# Fitting a minibinder to phosphoglycerate mutase

The binder covers a mixed surface on phosphoglycerate mutase from *Acetobacter*: a helical patch of hydrophobic and charged side chains, next to a pocket lined with arginines and aromatic rings. The starting design, a 65-residue minibinder, lays its second helix across the patch and reaches into the pocket with its C-terminal tail.

Target sequence: MVIRCLARHPPVEAPQGICYGQADVALAVGWEDFASQLAASLRKTGIRKLFASPLARCRIPAQWVAARTQCELRLDERLREISFGEWEMYPWDAIPRNALDEWAADLLEFAPPAGESGQELIARVTNFWNECEAGPSCAILSHGGPLRVLEALVAGKNVDLSVPAMPLGMVKLIP

Starting binder: RITIESIKKNPNFRIYFIIEAYYLEKEAEKAKKEGDPEEYEELKEELKELKEEFGGEDDLGDFFA

Structure prediction before any mutation:
Amino acid sequence: MVIRCLARHPPVEAPQGICYGQADVALAVGWEDFASQLAASLRKTGIRKLFASPLARCRIPAQWVAARTQCELRLDERLREISFGEWEMYPWDAIPRNALDEWAADLLEFAPPAGESGQELIARVTNFWNECEAGPSCAILSHGGPLRVLEALVAGKNVDLSVPAMPLGMVKLIP
Amino acid sequence: RITIESIKKNPNFRIYFIIEAYYLEKEAEKAKKEGDPEEYEELKEELKELKEEFGGEDDLGDFFA
């Protein structure tokens, strides 16, 4: 039986209400508890492949886990959060309301200036999944956007970027 | 001012809900800081109604993060 472990990075060290996207924000204190939970899950299931986003909030826990398990770590750019482009590192309320409304009205095709559309996110995460779908059991540590795509693809469902995400710091085993 | 019915008309209504909830929270915080407890309570009640209707605990900052 092939097991997929999906994990969302734990909370970051940053002011509330800031748009991050691919900005490389740091982890909040206490992330080691999440990393310990992930390592324990990988030992229990015998998973030996760990894929992670290269952004620090995923990469740092992934490296910690790989040093303490028999997992081979691969950082993969396709697992990064959606790029919000020029919106990144501004407070959400500093972004014009009409731009937020355009984004909400068309998640699939609207892209912030220099950012990604939802279609571009889906495409790169689907490309990643196509490479590992037939492979052995693995763990994937990523962000809210990519995990929405991965949860749908693992379940054989259509992707809906508007569904609730896995909670921050959650480790989910899918048999 | 957005209503529950107008939010539901959008196919991505959860995103609209999260945006509206974010702005209601900001307005409630302002009302509290300015010493307007009636406005604060009205805004918190409106926010509660939105959360009961749409569910979910995502906020705008966590949705894609």

All structures and binding effects here are predicted by computation, not measured in a laboratory. Each variant adds mutations to the best binder so far, called the parent sequence.

## 1. Positions 60, 61 and 63

This variant changes leucine 60 to valine, glycine 61 to tyrosine and phenylalanine 63 to asparagine. Leu60 rests on target Trp92, which Gly61 grazes, and Phe63 lies against target Arg148 and Ser162. Is this a predicted upgrade or downgrade for binding?

A large downgrade, with no reliable placement of the binder. Lost packing or crowding by the tyrosine could be responsible.

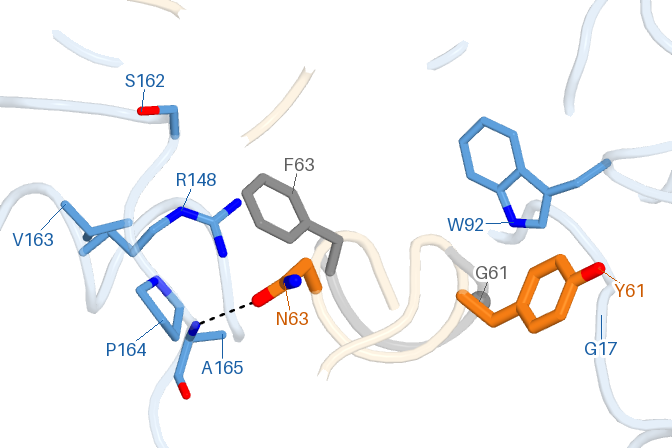
Phenylalanine 63 to asparagine and glycine 61 to tyrosine, with old side chains gray, new ones orange and target residues, including Trp92 and Arg148, blue. Only one of the repeated predictions is pictured each time, with dashes for its possible hydrogen bonds; some don't hold up in repeat predictions, and the text doesn't count them.

## 2. Positions 19 and 23

The mutations are isoleucine 19 to leucine and tyrosine 23 to tryptophan. Both original helix residues touch target Leu100, and Tyr23 also meets target Arg97. Is the modelled binder stronger or weaker than the parent sequence?

Weaker. Leu19 still reaches Leu100, but Trp23 loses it and only brushes Arg97, suggesting that the larger ring fits poorly.

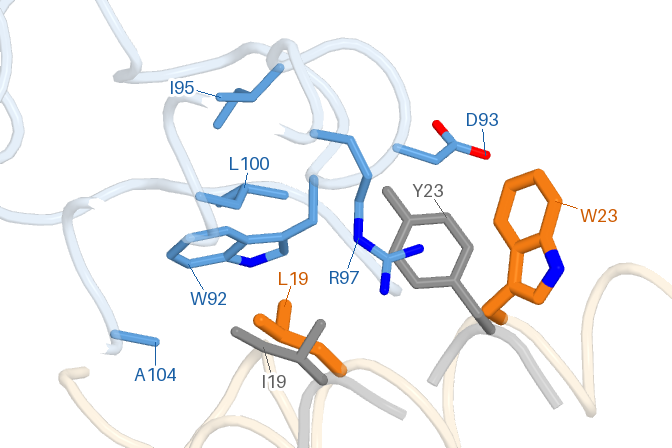
Tyrosine 23 to tryptophan and isoleucine 19 to leucine, near target Arg97 and Leu100.

## 3. Positions 23 and 58

Tyrosine 23 to phenylalanine alters the ring over target Arg97 and Leu100. Aspartate 58 to tryptophan replaces a residue that forms a salt bridge with target Arg148 and hydrogen-bonds to target Ala165. If you ordered this variant, should you expect better or worse binding?

Neither; about the same. Phe23 keeps both contacts and adds target Asp93, while Trp58 rests on target Pro164. The hydroxyl and salt bridge seem replaceable, but the parent sequence stays.

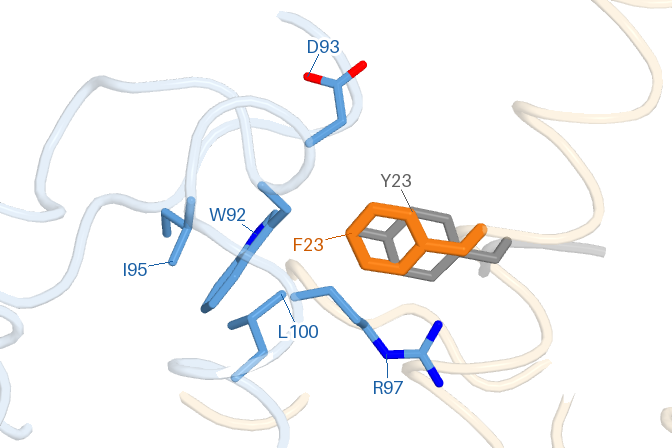
Tyrosine 23 to phenylalanine, near target Asp93, Arg97 and Leu100.

## 4. Positions 22 and 58

Here tyrosine 22 to asparagine joins aspartate 58 to tyrosine. Tyr22 contacts target Trp92 and Asp93, and Asp58 bonds to target Arg148 and Ala165. For computed binding, is this an upgrade or a downgrade?

Neither; a sideways move. Asn22 only skims Asp93, as Tyr58 does target Pro164. Binder Phe63 gains contact with target Val163 and Pro164, perhaps offsetting losses here and at binder Tyr23 and Phe64.

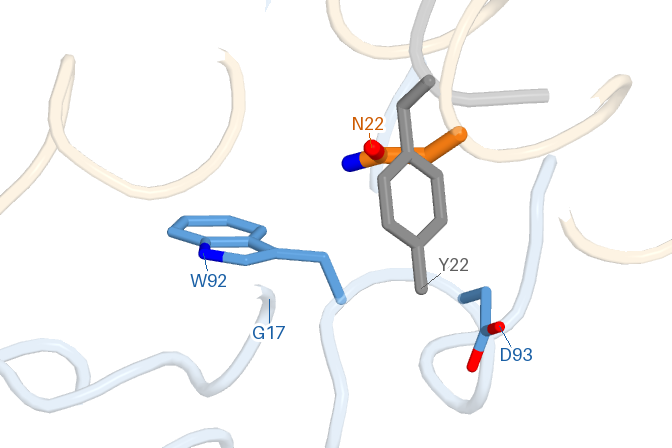
Tyrosine 22 to asparagine, beside target Trp92 and Asp93.

## 5. Positions 15 and 63

This variant changes isoleucine 15 to tyrosine and phenylalanine 63 to glycine. Ile15 nestles among target Trp103, Ala104, Leu107 and Ser162, while Phe63 covers target Arg148 and Ser162. Do the predictions describe a stronger binder or a weaker one?

A much weaker one, without a convincing bound structure. Tyrosine may overfill its niche, and glycine may leave the tail too flexible.

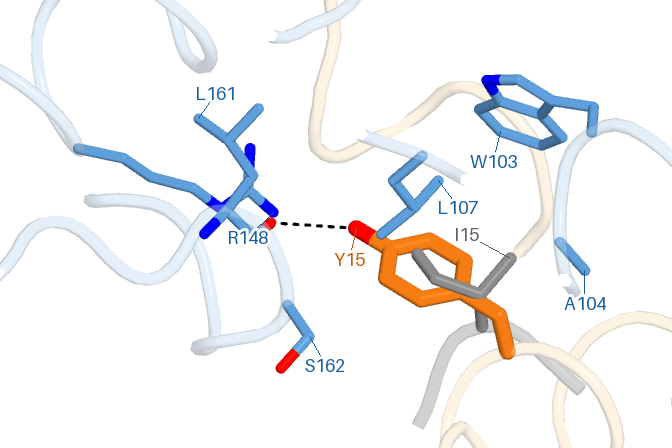
Isoleucine 15 to tyrosine, among target Trp103, Ala104 and Leu107.

## 6. Positions 16, 19 and 26

The mutations are tyrosine 16 to phenylalanine, isoleucine 19 to glycine and lysine 26 to asparagine. Tyr16 lies on target Ala104 and Ala105, Ile19 touches target Leu100, and Lys26 pairs with target Asp93. Is binding predicted to be better or worse?

Far worse, and the binder's position becomes uncertain. Glycine is a plausible cause, since it removes a hydrophobic contact and tends to destabilize helices.

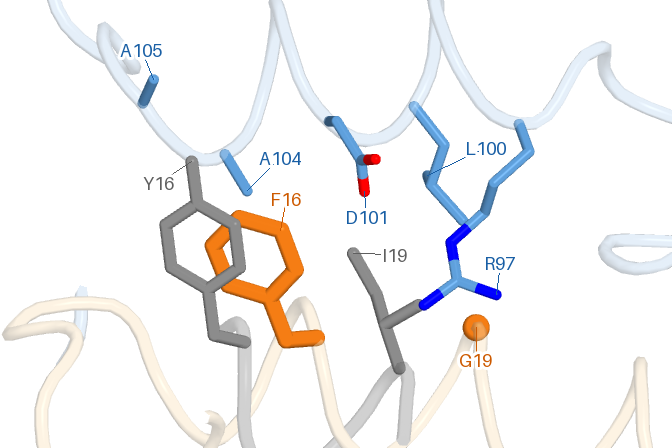
Tyrosine 16 to phenylalanine and isoleucine 19 to glycine, near target Leu100, Ala104 and Ala105.

## 7. Positions 14 and 64

Arginine 14 to glutamine accompanies phenylalanine 64 to asparagine. Arg14 leans on target Pro164, and Phe64 occupies a pocket that includes target Phe84 and Trp103. Is modelled binding upgraded or downgraded?

Downgraded, with no dependable structure of the complex. A small polar amide probably substitutes poorly for a ring among aromatic neighbors, though Gln14 may contribute.

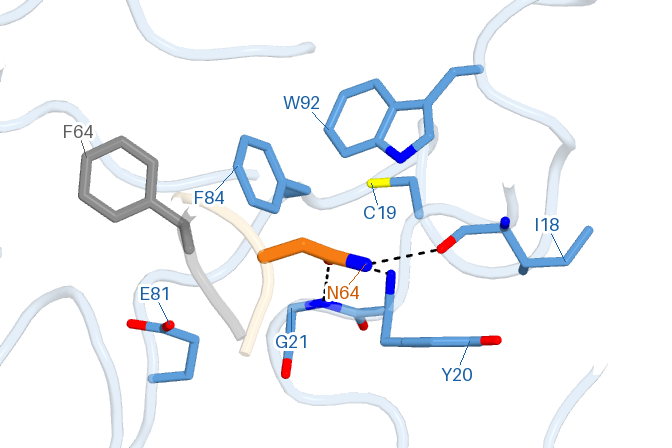
Phenylalanine 64 to asparagine, near target Tyr20, Glu81 and Phe84.

## 8. Positions 15 and 51

This variant changes isoleucine 15 to valine and lysine 51 to tyrosine. Ile15 touches target Trp103, Ala104, Leu107 and Ser162; Lys51, in the third helix, has no lasting target contact. Should we expect a stronger binder or a weaker one?

A stronger one, which becomes the parent sequence. Val15 retains Trp103, Ala104 and Leu107, and binder Asn12 now meets Ser162. The smaller side chain may fit more comfortably. Tyr51 makes no consistent contact, although an indirect effect is possible.

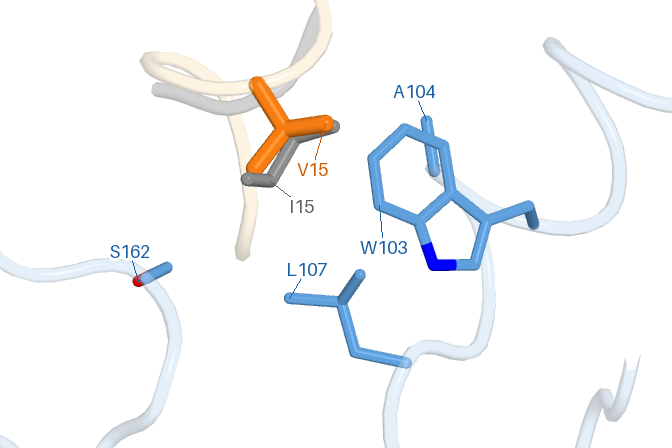
Isoleucine 15 to valine, among target Trp103, Ala104, Leu107 and Ser162.

## 9. Positions 22, 23 and 61

The mutations are tyrosine 22 to methionine, tyrosine 23 to phenylalanine and glycine 61 to glutamate. Tyr22 contacts target Trp92 and Asp93, Tyr23 covers target Arg97 and Leu100, and Gly61 grazes target Tyr20 and Trp92. Does predicted binding improve or drop?

It improves, and all three mutations carry forward. Glu61 lies along target Gln16, Gly17 and Tyr20, hydrogen-bonding to Tyr20 and the Gly17 backbone. Met22 keeps the old packing, and Phe23 adds Asp93. The new hold on the target loop may explain the gain, despite lost salt bridges at binder Lys26 and Asp58, but Glu61 is not tested alone.

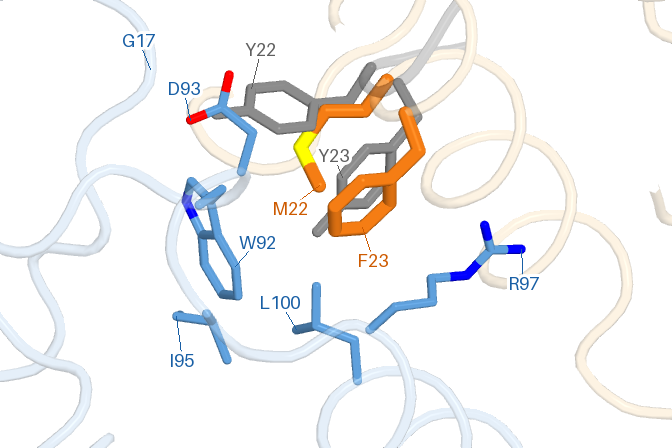
Tyrosine 23 to phenylalanine and tyrosine 22 to methionine, near target Trp92, Asp93 and Leu100.

## 10. Positions 23 and 61

Phenylalanine 23 to glutamine replaces the ring on target Asp93, Arg97 and Leu100. Glutamate 61 to asparagine changes the partner of target Gly17 and Tyr20. Is this a computed upgrade or downgrade?

Neither, so the parent sequence stays. Gln23 hardly reaches Arg97, but Asn61 hydrogen-bonds to target Trp92, the backbone of target Ile18 and, through its own backbone, target Arg8. These bonds may compensate for the lost contacts.

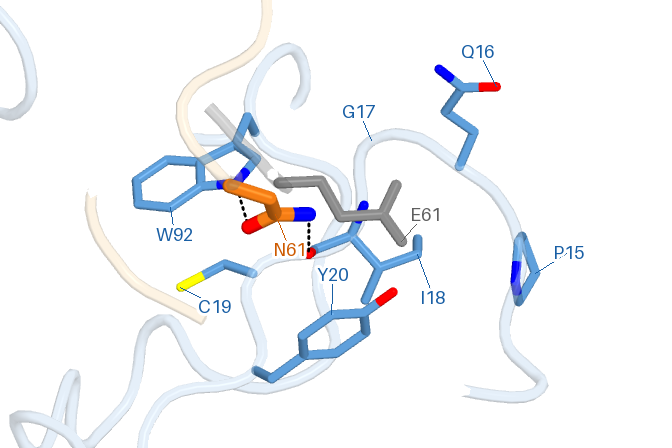
Glutamate 61 to asparagine, near target Ile18, Tyr20 and Trp92.

## 11. Positions 12 and 16

This variant changes asparagine 12 to arginine and tyrosine 16 to leucine. The original residues hydrogen-bond to the target backbone at Ala104 and Ala105, respectively. Is the binder predicted to be stronger or weaker?

Weaker. Arg12 only brushes target Ala104 and Ser162, while Leu16 rests on target Asp101 and Ala104. Both hydrogen bonds disappear, which likely outweighs a new one from binder Arg14 to Ser162.

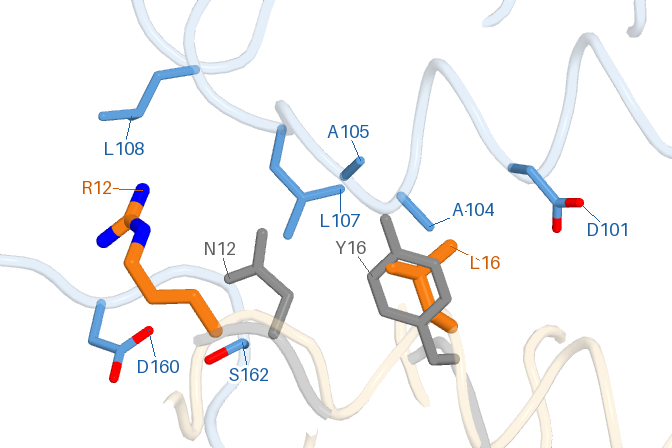
Asparagine 12 to arginine and tyrosine 16 to leucine, near target Asp101, Ala104 and Ala105.

## 12. Positions 14, 19 and 61

The mutations are arginine 14 to isoleucine, isoleucine 19 to asparagine and glutamate 61 to methionine. Arg14 touches target Pro164, Ile19 meets target Arg97 and Leu100, and Glu61 bonds to target Gly17 and Tyr20. Would you expect better or worse binding?

Much worse; no trustworthy bound arrangement emerges. Putting a polar group against Leu100 and giving up glutamate's hydrogen bonds could both be costly.

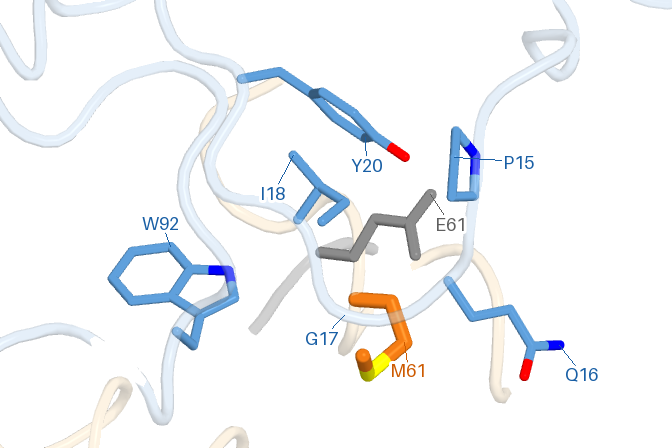
Glutamate 61 to methionine, near target Gln16, Gly17 and Tyr20.

## 13. Positions 22, 60 and 64

Here methionine 22 to asparagine joins leucine 60 to valine and phenylalanine 64 to methionine. Met22 touches target Trp92 and Asp93, Leu60 spans target Trp92 and Trp103, and Phe64 meets target Phe84 and Trp103. Is the prediction an upgrade or a downgrade?

A steep downgrade, leaving the binding mode unresolved. Asn22 is tolerated in variant 4, so suspicion falls on the tail, where valine and methionine may fill the aromatic pocket less well.

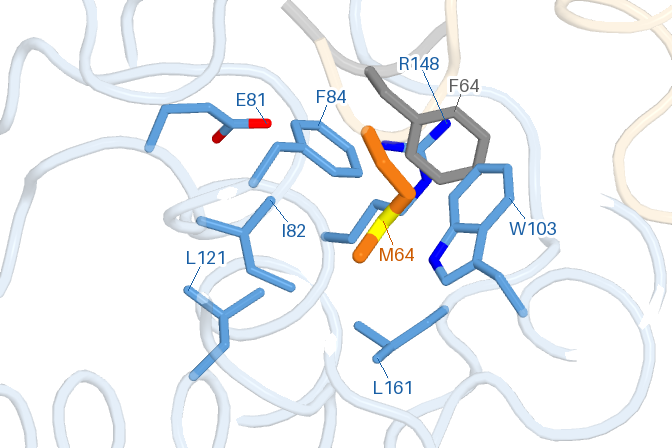
Phenylalanine 64 to methionine, near target Phe84, Trp103 and Arg148.

## 14. Positions 12 and 61

Asparagine 12 to glutamate changes a hydrogen-bond partner of target Ala104, and glutamate 61 to alanine changes that of target Gly17 and Tyr20. Which describes the modelled binder, stronger or weaker?

Weaker. Glu12 makes only glancing contacts, and Ala61 simply rests on Gly17. Lost hydrogen bonds are the likely reason: a carboxylate cannot donate one to a backbone carbonyl, and a methyl group forms none.

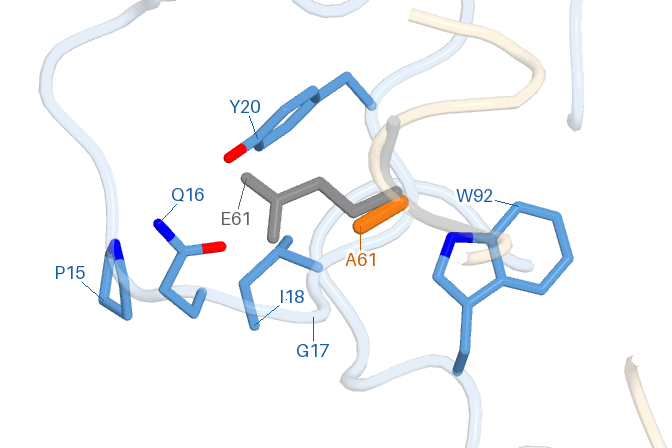
Glutamate 61 to alanine, beside target Gly17 and Tyr20.

## 15. Positions 26 and 63

This variant changes lysine 26 to alanine and phenylalanine 63 to arginine. Lys26 bonds to the backbone of target Asp93, while Phe63 lies against target Arg148 and Ser162 through Pro164. Is computed binding better or worse?

About the same, and neither mutation is kept. Ala26 loses touch with the target. Arg63 preserves the backbone bond to Arg148, touches Pro164 and hydrogen-bonds to the Ser162 backbone, suggesting that polar contacts can stand in for the ring.

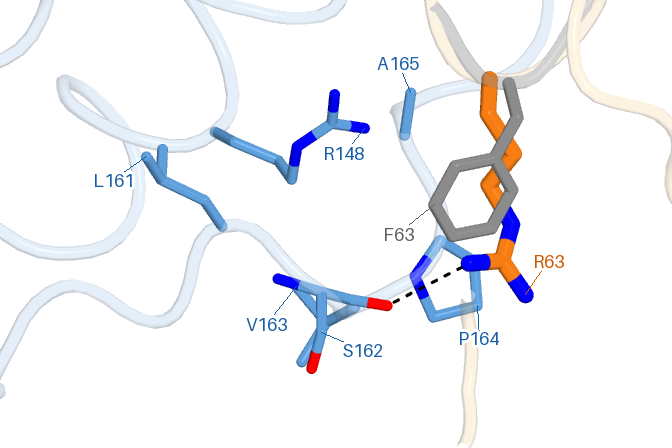
Phenylalanine 63 to arginine, near target Arg148, Ser162 and Pro164.

## 16. Positions 22 and 63

Methionine 22 to asparagine alters the contact with target Trp92 and Asp93. Phenylalanine 63 to aspartate replaces the ring beside target Arg148 and Pro164. Should we expect an upgrade or a downgrade in binding?

A large downgrade, with no well-defined complex. Given variant 4, aspartate is the likelier cause. Despite the nearby arginine, its short, charged side chain may sit poorly beside the target loop's backbone carbonyls.

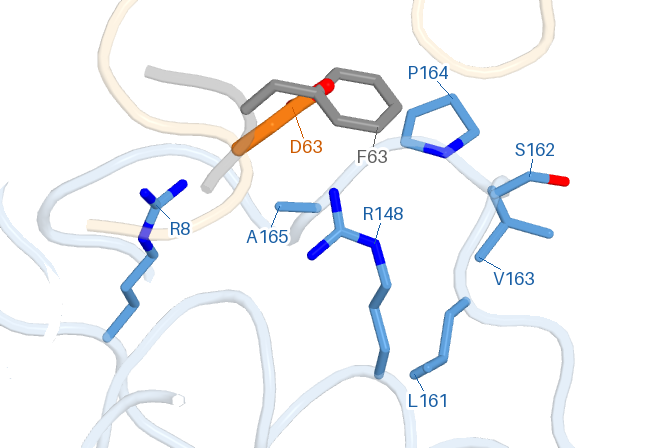
Phenylalanine 63 to aspartate, near target Arg148, Ser162 and Ala165.

## 17. Positions 26, 64 and 65

The mutations are lysine 26 to histidine, phenylalanine 64 to serine and alanine 65 to tyrosine. Lys26 contacts target Asp93, Phe64 meets target Phe84 and Trp103, and the Ala65 backbone bonds to target Arg8 and Gly144. Is the computed result a stronger or weaker binder?

A far weaker one that cannot be placed with confidence. Serine probably leaves the aromatic pocket underfilled, while tyrosine may crowd the tail's tip.

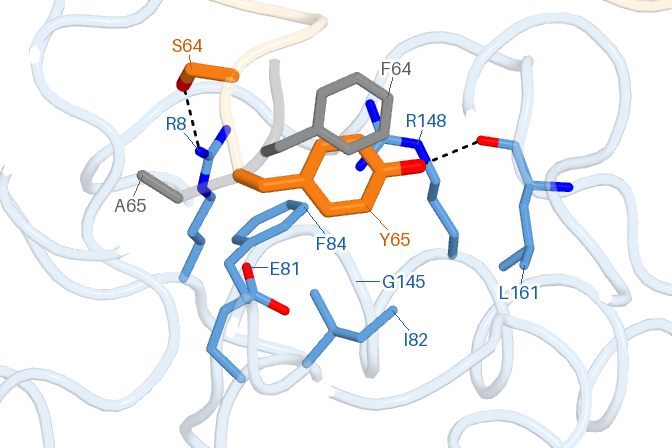
Alanine 65 to tyrosine and phenylalanine 64 to serine, near target Arg8, Glu81 and Phe84.

## 18. Positions 62 and 63

This variant changes aspartate 62 to tyrosine and phenylalanine 63 to glutamine. Asp62 bonds to target Arg8 through its backbone. Phe63 does likewise with target Arg148 and lies along target Ser162 through Pro164. If you ordered it, should you expect better or worse binding?

Better, and both mutations are kept. Both backbone bonds survive. Tyr62 rests on target Leu168 and bonds to its backbone, while Gln63 adds hydrogen bonds to Arg148 and the backbone of target Ala165. Either set of new contacts could account for the gain.

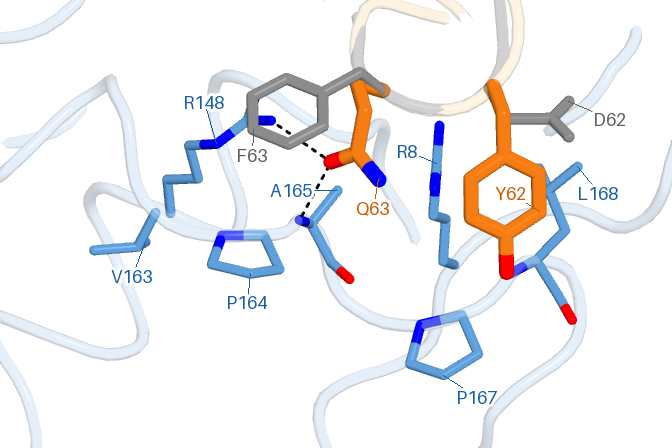
Phenylalanine 63 to glutamine and aspartate 62 to tyrosine, near target Arg148, Ala165 and Leu168.

## What this target wants from a binder

Variant 18 is the best overall and is predicted to bind far better than the starting design. It carries Val15, Met22, Phe23, Tyr51, Glu61, Tyr62 and Gln63.

Final binder: RITIESIKKNPNFRVYFIIEAMFLEKEAEKAKKEGDPEEYEELKEELKELYEEFGGEDDLEYQFA

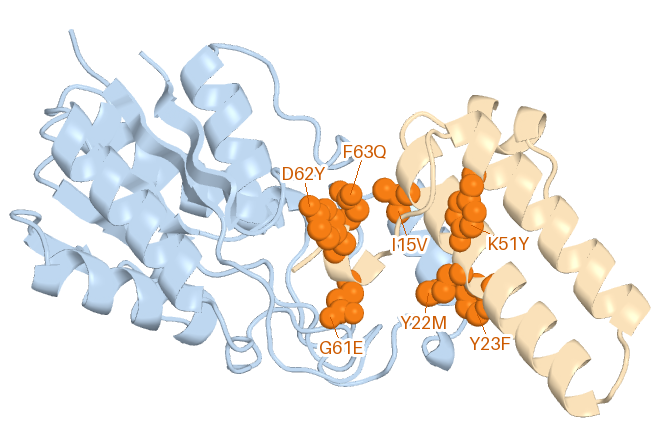
The final complex, with the target pale blue, the binder pale orange and side chains that differ from the start as orange spheres.

Every variant combines mutations, so preferences at single positions are inferences. Along the binder's helix, the predictions favor branched hydrophobic residues: valine at 15 against target Trp103 and Ala104, and isoleucine at 19 against target Leu100. They also favor keeping Asn12 and Tyr16, which hydrogen-bond to the target backbone. Binder positions 22, 23, 26 and 58 appear more forgiving, while the salt bridge from binder Glu20 to target Arg97 goes untested.

In the tail, the predictions favor Leu60 and Phe64 against the target's aromatic rings, and backbone bonds from positions 62, 63 and 65 to its arginines. Position 61 suits a hydrogen-bonding side chain such as glutamate or asparagine, and tyrosine at 62 extends the interface to target Leu168. Position 63 seems to need reach more than aromaticity, accepting phenylalanine, arginine or glutamine.

The mutations to avoid are those that accompany weaker predicted binding: short side chains at 63, smaller ones at 60 or 64, glycine or asparagine at 19, charged residues at 12, tryptophan at 23, and bulky tyrosine at 15, 61 or 65.